The starting design is a helical minibinder of 81 residues that has no reliably modelled position on its target, a bacterial glyoxalase.

Starting design: MDRREFRRELRELIRENERLFRNGLSEEDLREISIKLAQIALNHGYADDYQKFYFRLRKLKTLREKAKFQYDFLKSILKKV

Target: MQIDHVQLSGPPGCEDAMRTFWESIGFFEIPKPEPLISRGGCWLRSDRAEIHIGIEDPFAPARRAHPGFVVPNLDQIADMLVGQDCELLWDEAWPGRRRFYTTDPYGNRLEFLSERP

A model of the two together, with the target as the first chain:
Amino acid sequence: MQIDHVQLSGPPGCEDAMRTFWESIGFFEIPKPEPLISRGGCWLRSDRAEIHIGIEDPFAPARRAHPGFVVPNLDQIADMLVGQDCELLWDEAWPGRRRFYTTDPYGNRLEFLSERP
Amino acid sequence: MDRREFRRELRELIRENERLFRNGLSEEDLREISIKLAQIALNHGYADDYQKFYFRLRKLKTLREKAKFQYDFLKSILKKV
Repeated sequence: MQIDHVQLSGPPGCEDAMRTFWESIGFFEIPKPEPLISRGGCWLRSDRAEIHIGIEDPFAPARRAHPGFVVPNLDQIADMLVGQDCELLWDEAWPGRRRFYTTDPYGNRLEFLSERP
Repeated sequence: MDRREFRRELRELIRENERLFRNGLSEEDLREISIKLAQIALNHGYADDYQKFYFRLRKLKTLREKAKFQYDFLKSILKKV
């Protein structure tokens, strides 16, 4: 069993801001299956991760639920996000593993982590 | 992975990209080619190559630069296959 993708949500019209956010940190858009195009949203992928942005109306982000991404260069990702005025919350409570939290443009919580010790 | 099918798909995208130079550049048409290329790269094990290409592509300032860079990338992948 492996994760195929993570579903995130945004309000109607979020697609351009979501594309800009995820593409700035190395994701790229992939096509949706044709029957699903009318539902709105967008699908984005990196080499090892896939995100589906779905439309919710009304939308509210989850308070705690979030995906965690292992990244090979955590400081580079952090610098890219800070360069976009994202606020990062660094956490060192996990022994030997650096991580930070941030939010996407609509408040979805995201976690980025170094490799496991 | 079917290398013959992959090569055929790449040649088709190269022809679409060439038509942009003849018929006029549009951001929508260029992006449509990019998204098709992402799909076939993913299907044939070239997702990492596409990710690096796309990250560089989006930093270019003009449609002409983007179209040229994409064309060169398509040609370079075809040589590898």

All structures and binding changes here are computed rather than measured, reflecting how a structure prediction model rates each variant's interface. Each variant is built on the best design so far, the incumbent, and compared with it. Edits are always to the binder.

What happens when Arg31 goes to Ala and Leu42 to Tyr in helix 2, with Phe55 to Leu in helix 3?

Prediction: These edits are predicted to impair binding. Neither design settles on the target, so contacts cannot explain the difference.

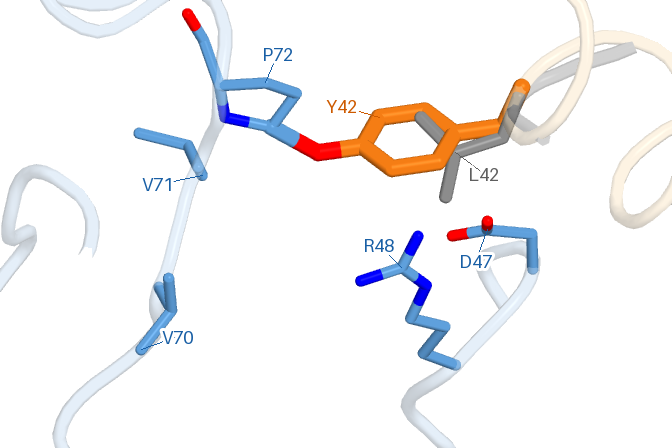
Leu42 to Tyr, with the old binder laid onto the new pose, shows the old side chain in gray, the new in orange and target Asp47, Arg48, Val70, Val71 and Pro72 in blue. Each close-up shows one of several predicted models, with close polar atoms joined by dashes; some don't hold up in repeat predictions, and the text doesn't count them.

What about Arg31 to Lys, with Asp48 to Asn, Tyr50 to His and Arg58 to Ala in helix 3?

Prediction: The set is predicted to diminish binding. The binder's placement remains uncertain, leaving no contacts to interpret.

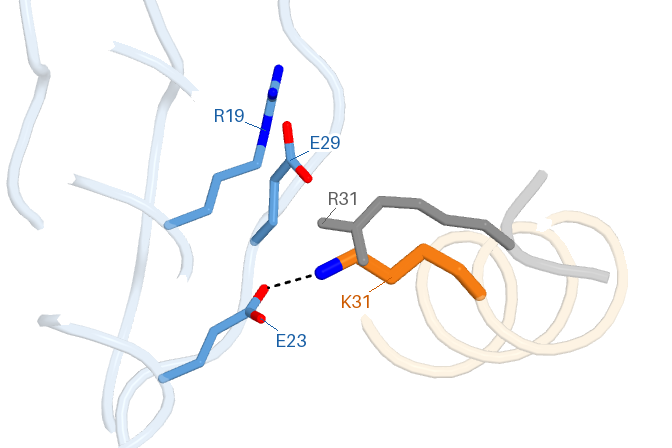
Arg31 to Lys is shown with target Arg19, Glu23 and Glu29.

How does Met1 to Ser, at the chain's start, fare with Ile35 to Ala in helix 2?

Prediction: The pair is predicted to impair binding, again with no dependable interface to show why. The starting design remains the incumbent.

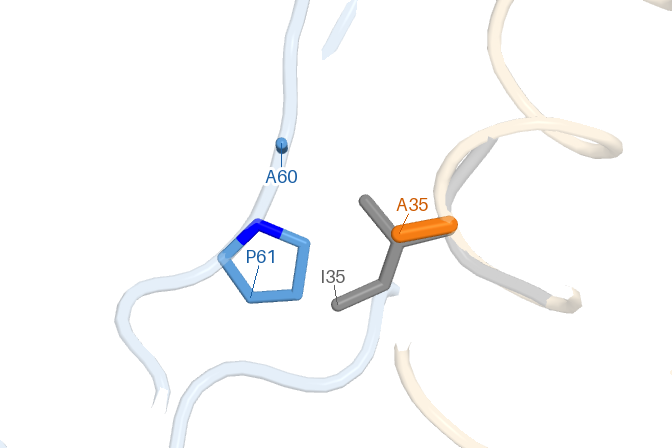
Ile35 to Ala appears with target Ala60 and Pro61, the old binder overlaid on the new pose.

What follows from Gln39 to Lys and Asn43 to Asp in helix 2, plus Tyr50 to Met and Arg58 to Lys in helix 3?

Prediction: This variant is predicted to boost binding greatly and becomes the incumbent. The binder now takes a definite position. Its Asp43 forms a salt bridge with target Arg45, and Met50 packs against target Phe28. Lys39 lies on target Ile30 and Pro31, though near the like charge of Arg45, while Lys58 grazes target Glu23. Charge pairing and nonpolar packing plausibly anchor the binder, but no single edit can take the credit.

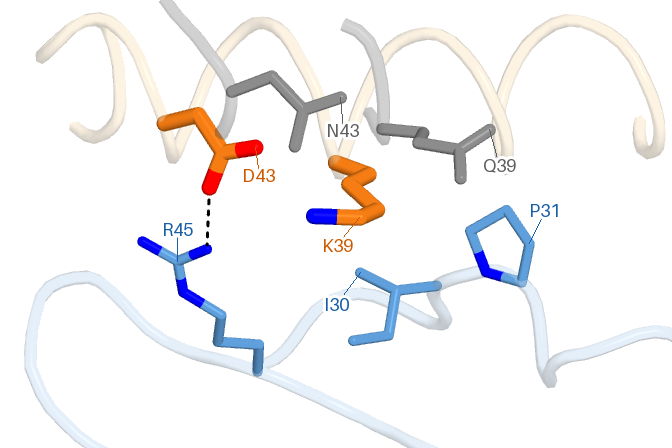
Gln39 to Lys and Asn43 to Asp are shown with target Ile30, Pro31 and Arg45.

What does Arg7 to Lys do in helix 1?

Prediction: It is predicted to leave binding essentially unchanged, and the incumbent stays. Both side chains are positive, and neither makes lasting contact with the target.

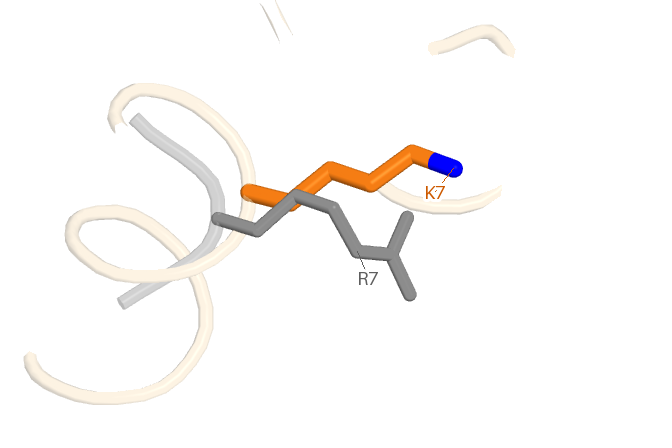
Arg7 to Lys has no target residue near enough to draw.

How do Arg31 to Met and Leu42 to Phe affect binding?

Prediction: They are predicted to diminish it sharply. In the incumbent, Arg31 forms salt bridges with target Glu23 and Glu29, despite the nearby positive charge of target Arg19. Leu42 rests against target Phe28 and Arg45, with a backbone hydrogen bond to the latter. The variant loses its defined position, perhaps because Met cannot pair with the acids or Phe fits poorly.

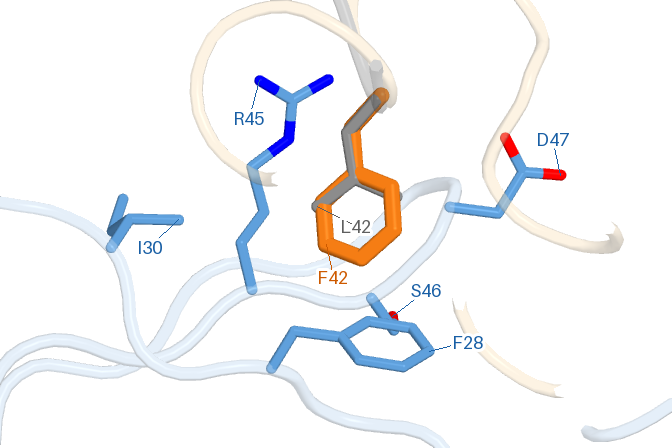
Leu42 to Phe is overlaid on the earlier pose, with target Phe28, Ile30 and Arg45.

What comes of Ile35 to Val, Lys36 to Ser and Leu42 to Met in helix 2, with Tyr54 to Phe in helix 3?

Prediction: The combination is predicted to impair binding severely, and its placement becomes uncertain. Besides Leu42, it alters Ile35, which covers target Glu29, Ile30 and Pro31; Lys36, which brushes that proline; and Tyr54, which meets target Glu23 and Phe28. Several modest changes in packing may add up.

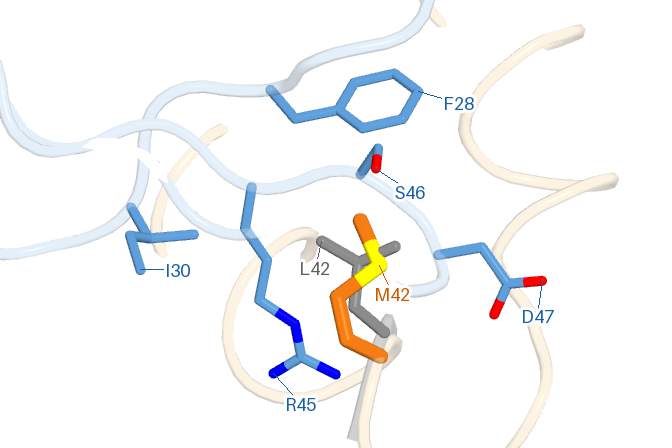
Leu42 to Met is superimposed on the earlier pose beside target Phe28, Arg45 and Ser46.

What if Lys39 goes to Asn, with Ala47 to Ile and Lys58 to Glu in helix 3?

Prediction: Binding is predicted to diminish greatly, with no clear docking position left. Asn may be too short to replace Lys39 on target Ile30 and Pro31. Ile could crowd target Asp47 where the binder's Ala47 fits, and Glu58 could repel target Glu23.

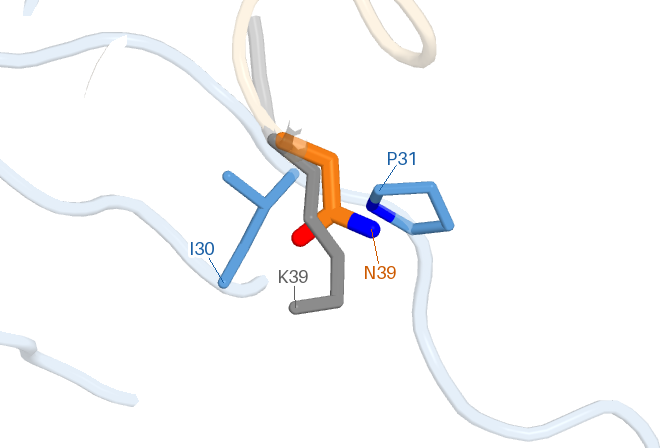
Lys39 to Asn appears with target Ile30 and Pro31.

How does Lys39 to Arg fare alongside Met50 to Tyr?

Prediction: These edits are predicted to impair binding heavily. The variant keeps its charge but has no settled position, which suggests that shape matters. The restored Tyr may suit target Phe28 less than flexible Met does, or Arg may sit poorly on target Ile30 and Pro31, near Arg45.

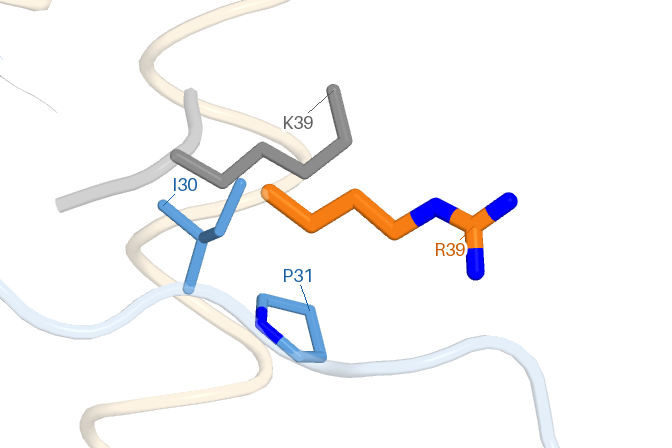
Lys39 to Arg is drawn beside target Ile30 and Pro31.

What does Tyr54 to His do alone?

Prediction: It is predicted to improve binding and is carried forward. Tyr54 contacts target Glu23 and Phe28, whereas His54 keeps only the Phe28 contact. The smaller ring may fit more comfortably, though the contacts alone do not explain the gain.

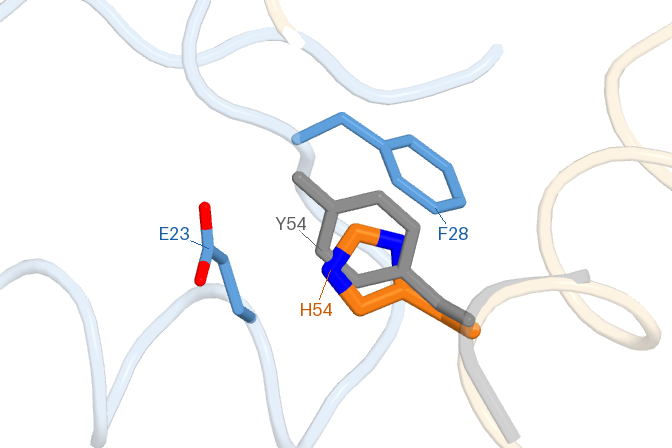
Tyr54 to His is shown with target Glu23 and Phe28.

What is the effect of Leu42 to Phe with Lys58 to His?

Prediction: The pair is predicted to diminish binding sharply, leaving the binder without a reliable position. Lys58 only skims target Glu23 and Ser24, while Leu42 nestles against target Phe28 and Arg45. The rigid ring at binder position 42 is the likelier cause, although it is not tested alone.

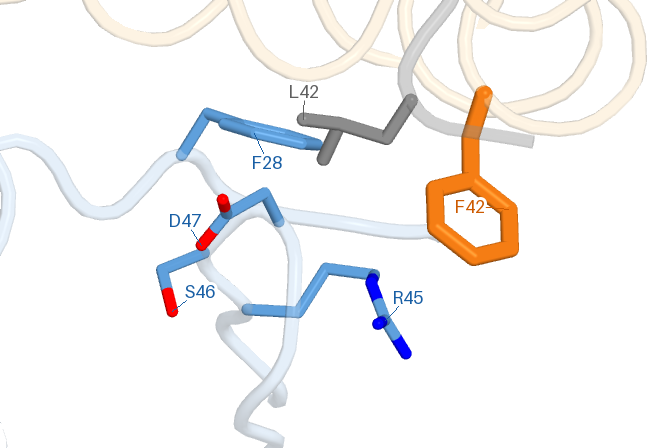
Leu42 to Phe appears with target Phe28, Arg45, Ser46 and Asp47.

How does Ala47 to Lys change binding?

Prediction: It is predicted to impair binding severely. Like Ala, Lys touches target Asp47, and it even adds a salt bridge to it, so the contacts do not account for the loss. Confining a long, charged side chain here may cost more than the bridge returns.

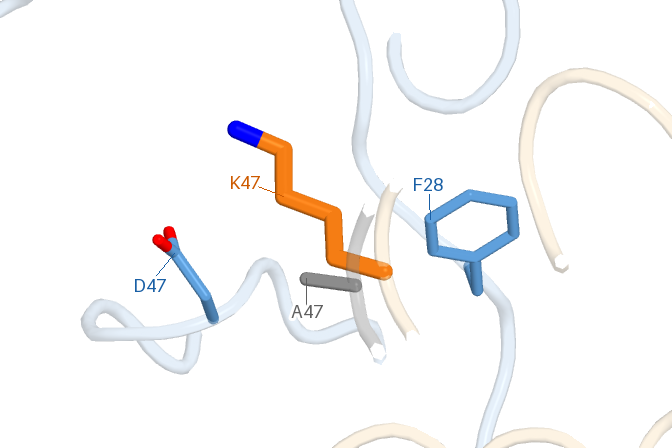
Ala47 to Lys is drawn with target Phe28 and Asp47.

What happens with Arg31 to Tyr and Leu42 to Met, plus Gln51 to Tyr and Lys58 to Pro in helix 3?

Prediction: Together they are predicted to diminish binding greatly, and the docking becomes uncertain. Tyr cannot reproduce the salt bridges from Arg31 to target Glu23 and Glu29, and both Leu42 and Gln51 are packing partners of target Phe28. Proline may also distort helix 3.

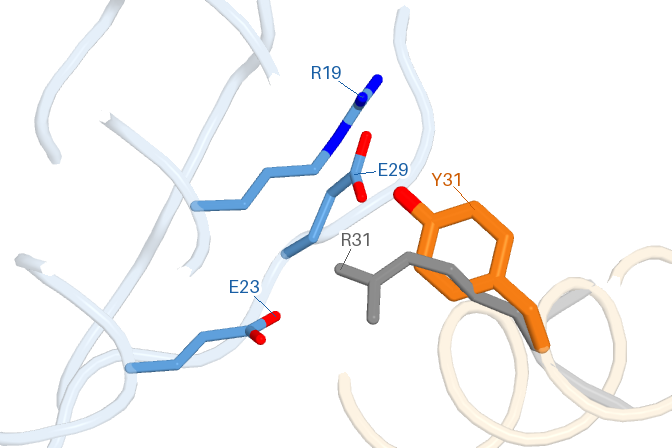
Arg31 to Tyr is overlaid on the earlier pose with target Arg19, Glu23 and Glu29.

What about Leu25 to Ile, in a loop, with Ile35 to Ala?

Prediction: This variant is predicted to boost binding and becomes the incumbent. Binder residue 25 has no stable target contact in either form, and Ala35 meets target Glu29, Ile30 and Pro31 just as Ile does. The binder's Arg31 gains packing against target Arg19 and loses its bridge to target Glu23. A small residue at 35 may let the helix settle closer. The same edit is part of an earlier setback, but there the binder has no defined interface to refine.

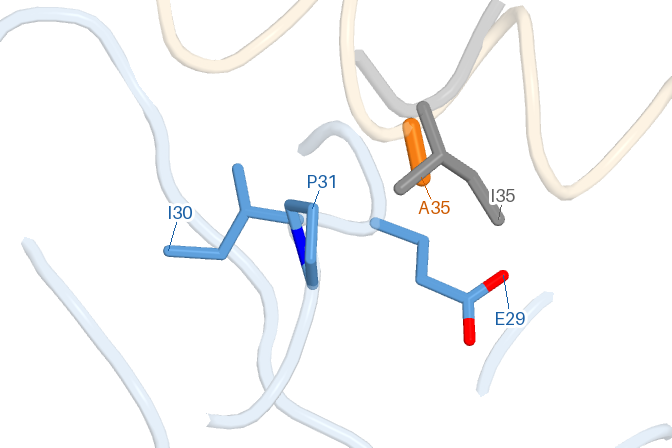
Ile35 to Ala is shown with target Glu29, Ile30 and Pro31.

What follows from Ala35 to Leu and Leu42 to His?

Prediction: The edits are predicted to impair binding heavily, and the binder's position is no longer clear. Leu adds bulk against target Glu29, Ile30 and Pro31, while polar His may be a poor substitute for Leu42 against target Phe28, Arg45 and Ser46.

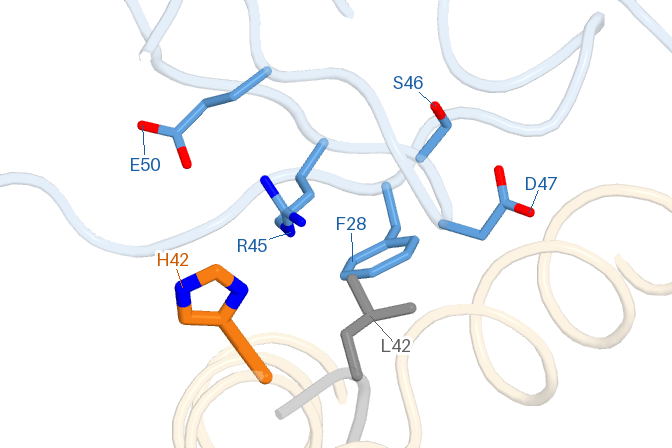
Leu42 to His appears with target Phe28, Arg45, Ser46, Asp47 and Glu50.

How does Ala35 to Leu fare when paired with Arg31 to Lys?

Prediction: Binding is predicted to diminish sharply. Leu35 touches the same target residues as Ala. Lys31 keeps the salt bridge to target Glu29 and stays near positive Arg19, but loses the packing that Arg31 makes on both. Elsewhere, Lys39 comes near the like charge of target Arg45, and Leu42 loses touch with target Ser46, suggesting that helix 2 shifts.

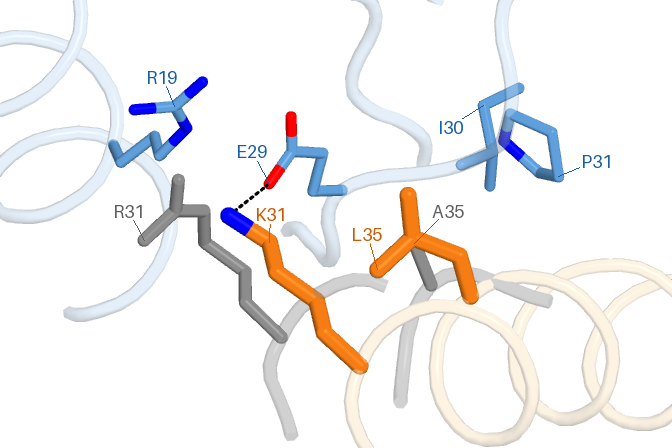
Ala35 to Leu and Arg31 to Lys are drawn with target Arg19, Glu29, Ile30 and Pro31.

What comes of Glu32 to Met in helix 2, Leu57 to Phe in helix 3 and Asp72 to Asn in helix 4?

Prediction: The trio is predicted to improve binding and is kept. None of these positions contacts the target consistently, before or after, but the binder's Gln51 gains a hydrogen bond to the backbone of target Gly26. The effect is presumably indirect, perhaps through internal packing or reduced negative charge.

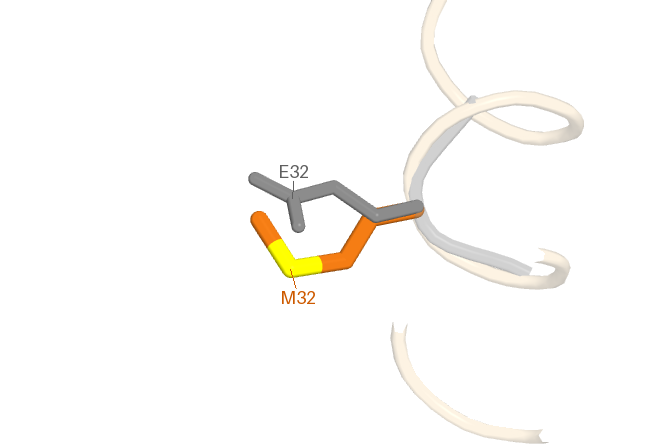
Glu32 to Met is shown with no target residue close enough to include.

This incumbent is the best design overall and is predicted to bind far better than the start. It carries Leu25 to Ile, Glu32 to Met, Ile35 to Ala, Gln39 to Lys, Asn43 to Asp, Tyr50 to Met, Tyr54 to His, Leu57 to Phe, Arg58 to Lys and Asp72 to Asn.

Final design: MDRREFRRELRELIRENERLFRNGISEEDLRMISAKLAKIALDHGYADDMQKFHFRFKKLKTLREKAKFQYNFLKSILKKV

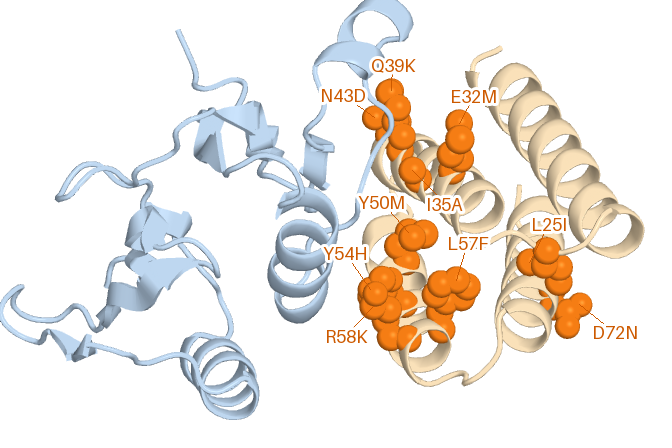
The final complex shows the target in pale blue, the binder in pale orange and the side chains changed from the start as orange spheres.

The predictions favor a binder whose helices 2 and 3 cover the target loop from Phe28 to Pro31. Binder Ala38, Leu42, Met50, Gln51 and His54 surround the target's Phe28 ring, with Gln51 also bonding to the target backbone and compact His preferred to Tyr at 54. A small Ala35 and a long Lys39 cover the rest of that loop. Charged side chains flank this packing, binder Arg31 pairing with target Glu29 and binder Asp43 with target Arg45.

The predictions disfavor Lys at binder position 47, even with its salt bridge, and favor keeping Ala there. They also weigh against replacing the binder's Arg31, Lys39, Leu42 or Met50, or enlarging Ala35 to Leu, although those cautions rest on variants with several edits at once.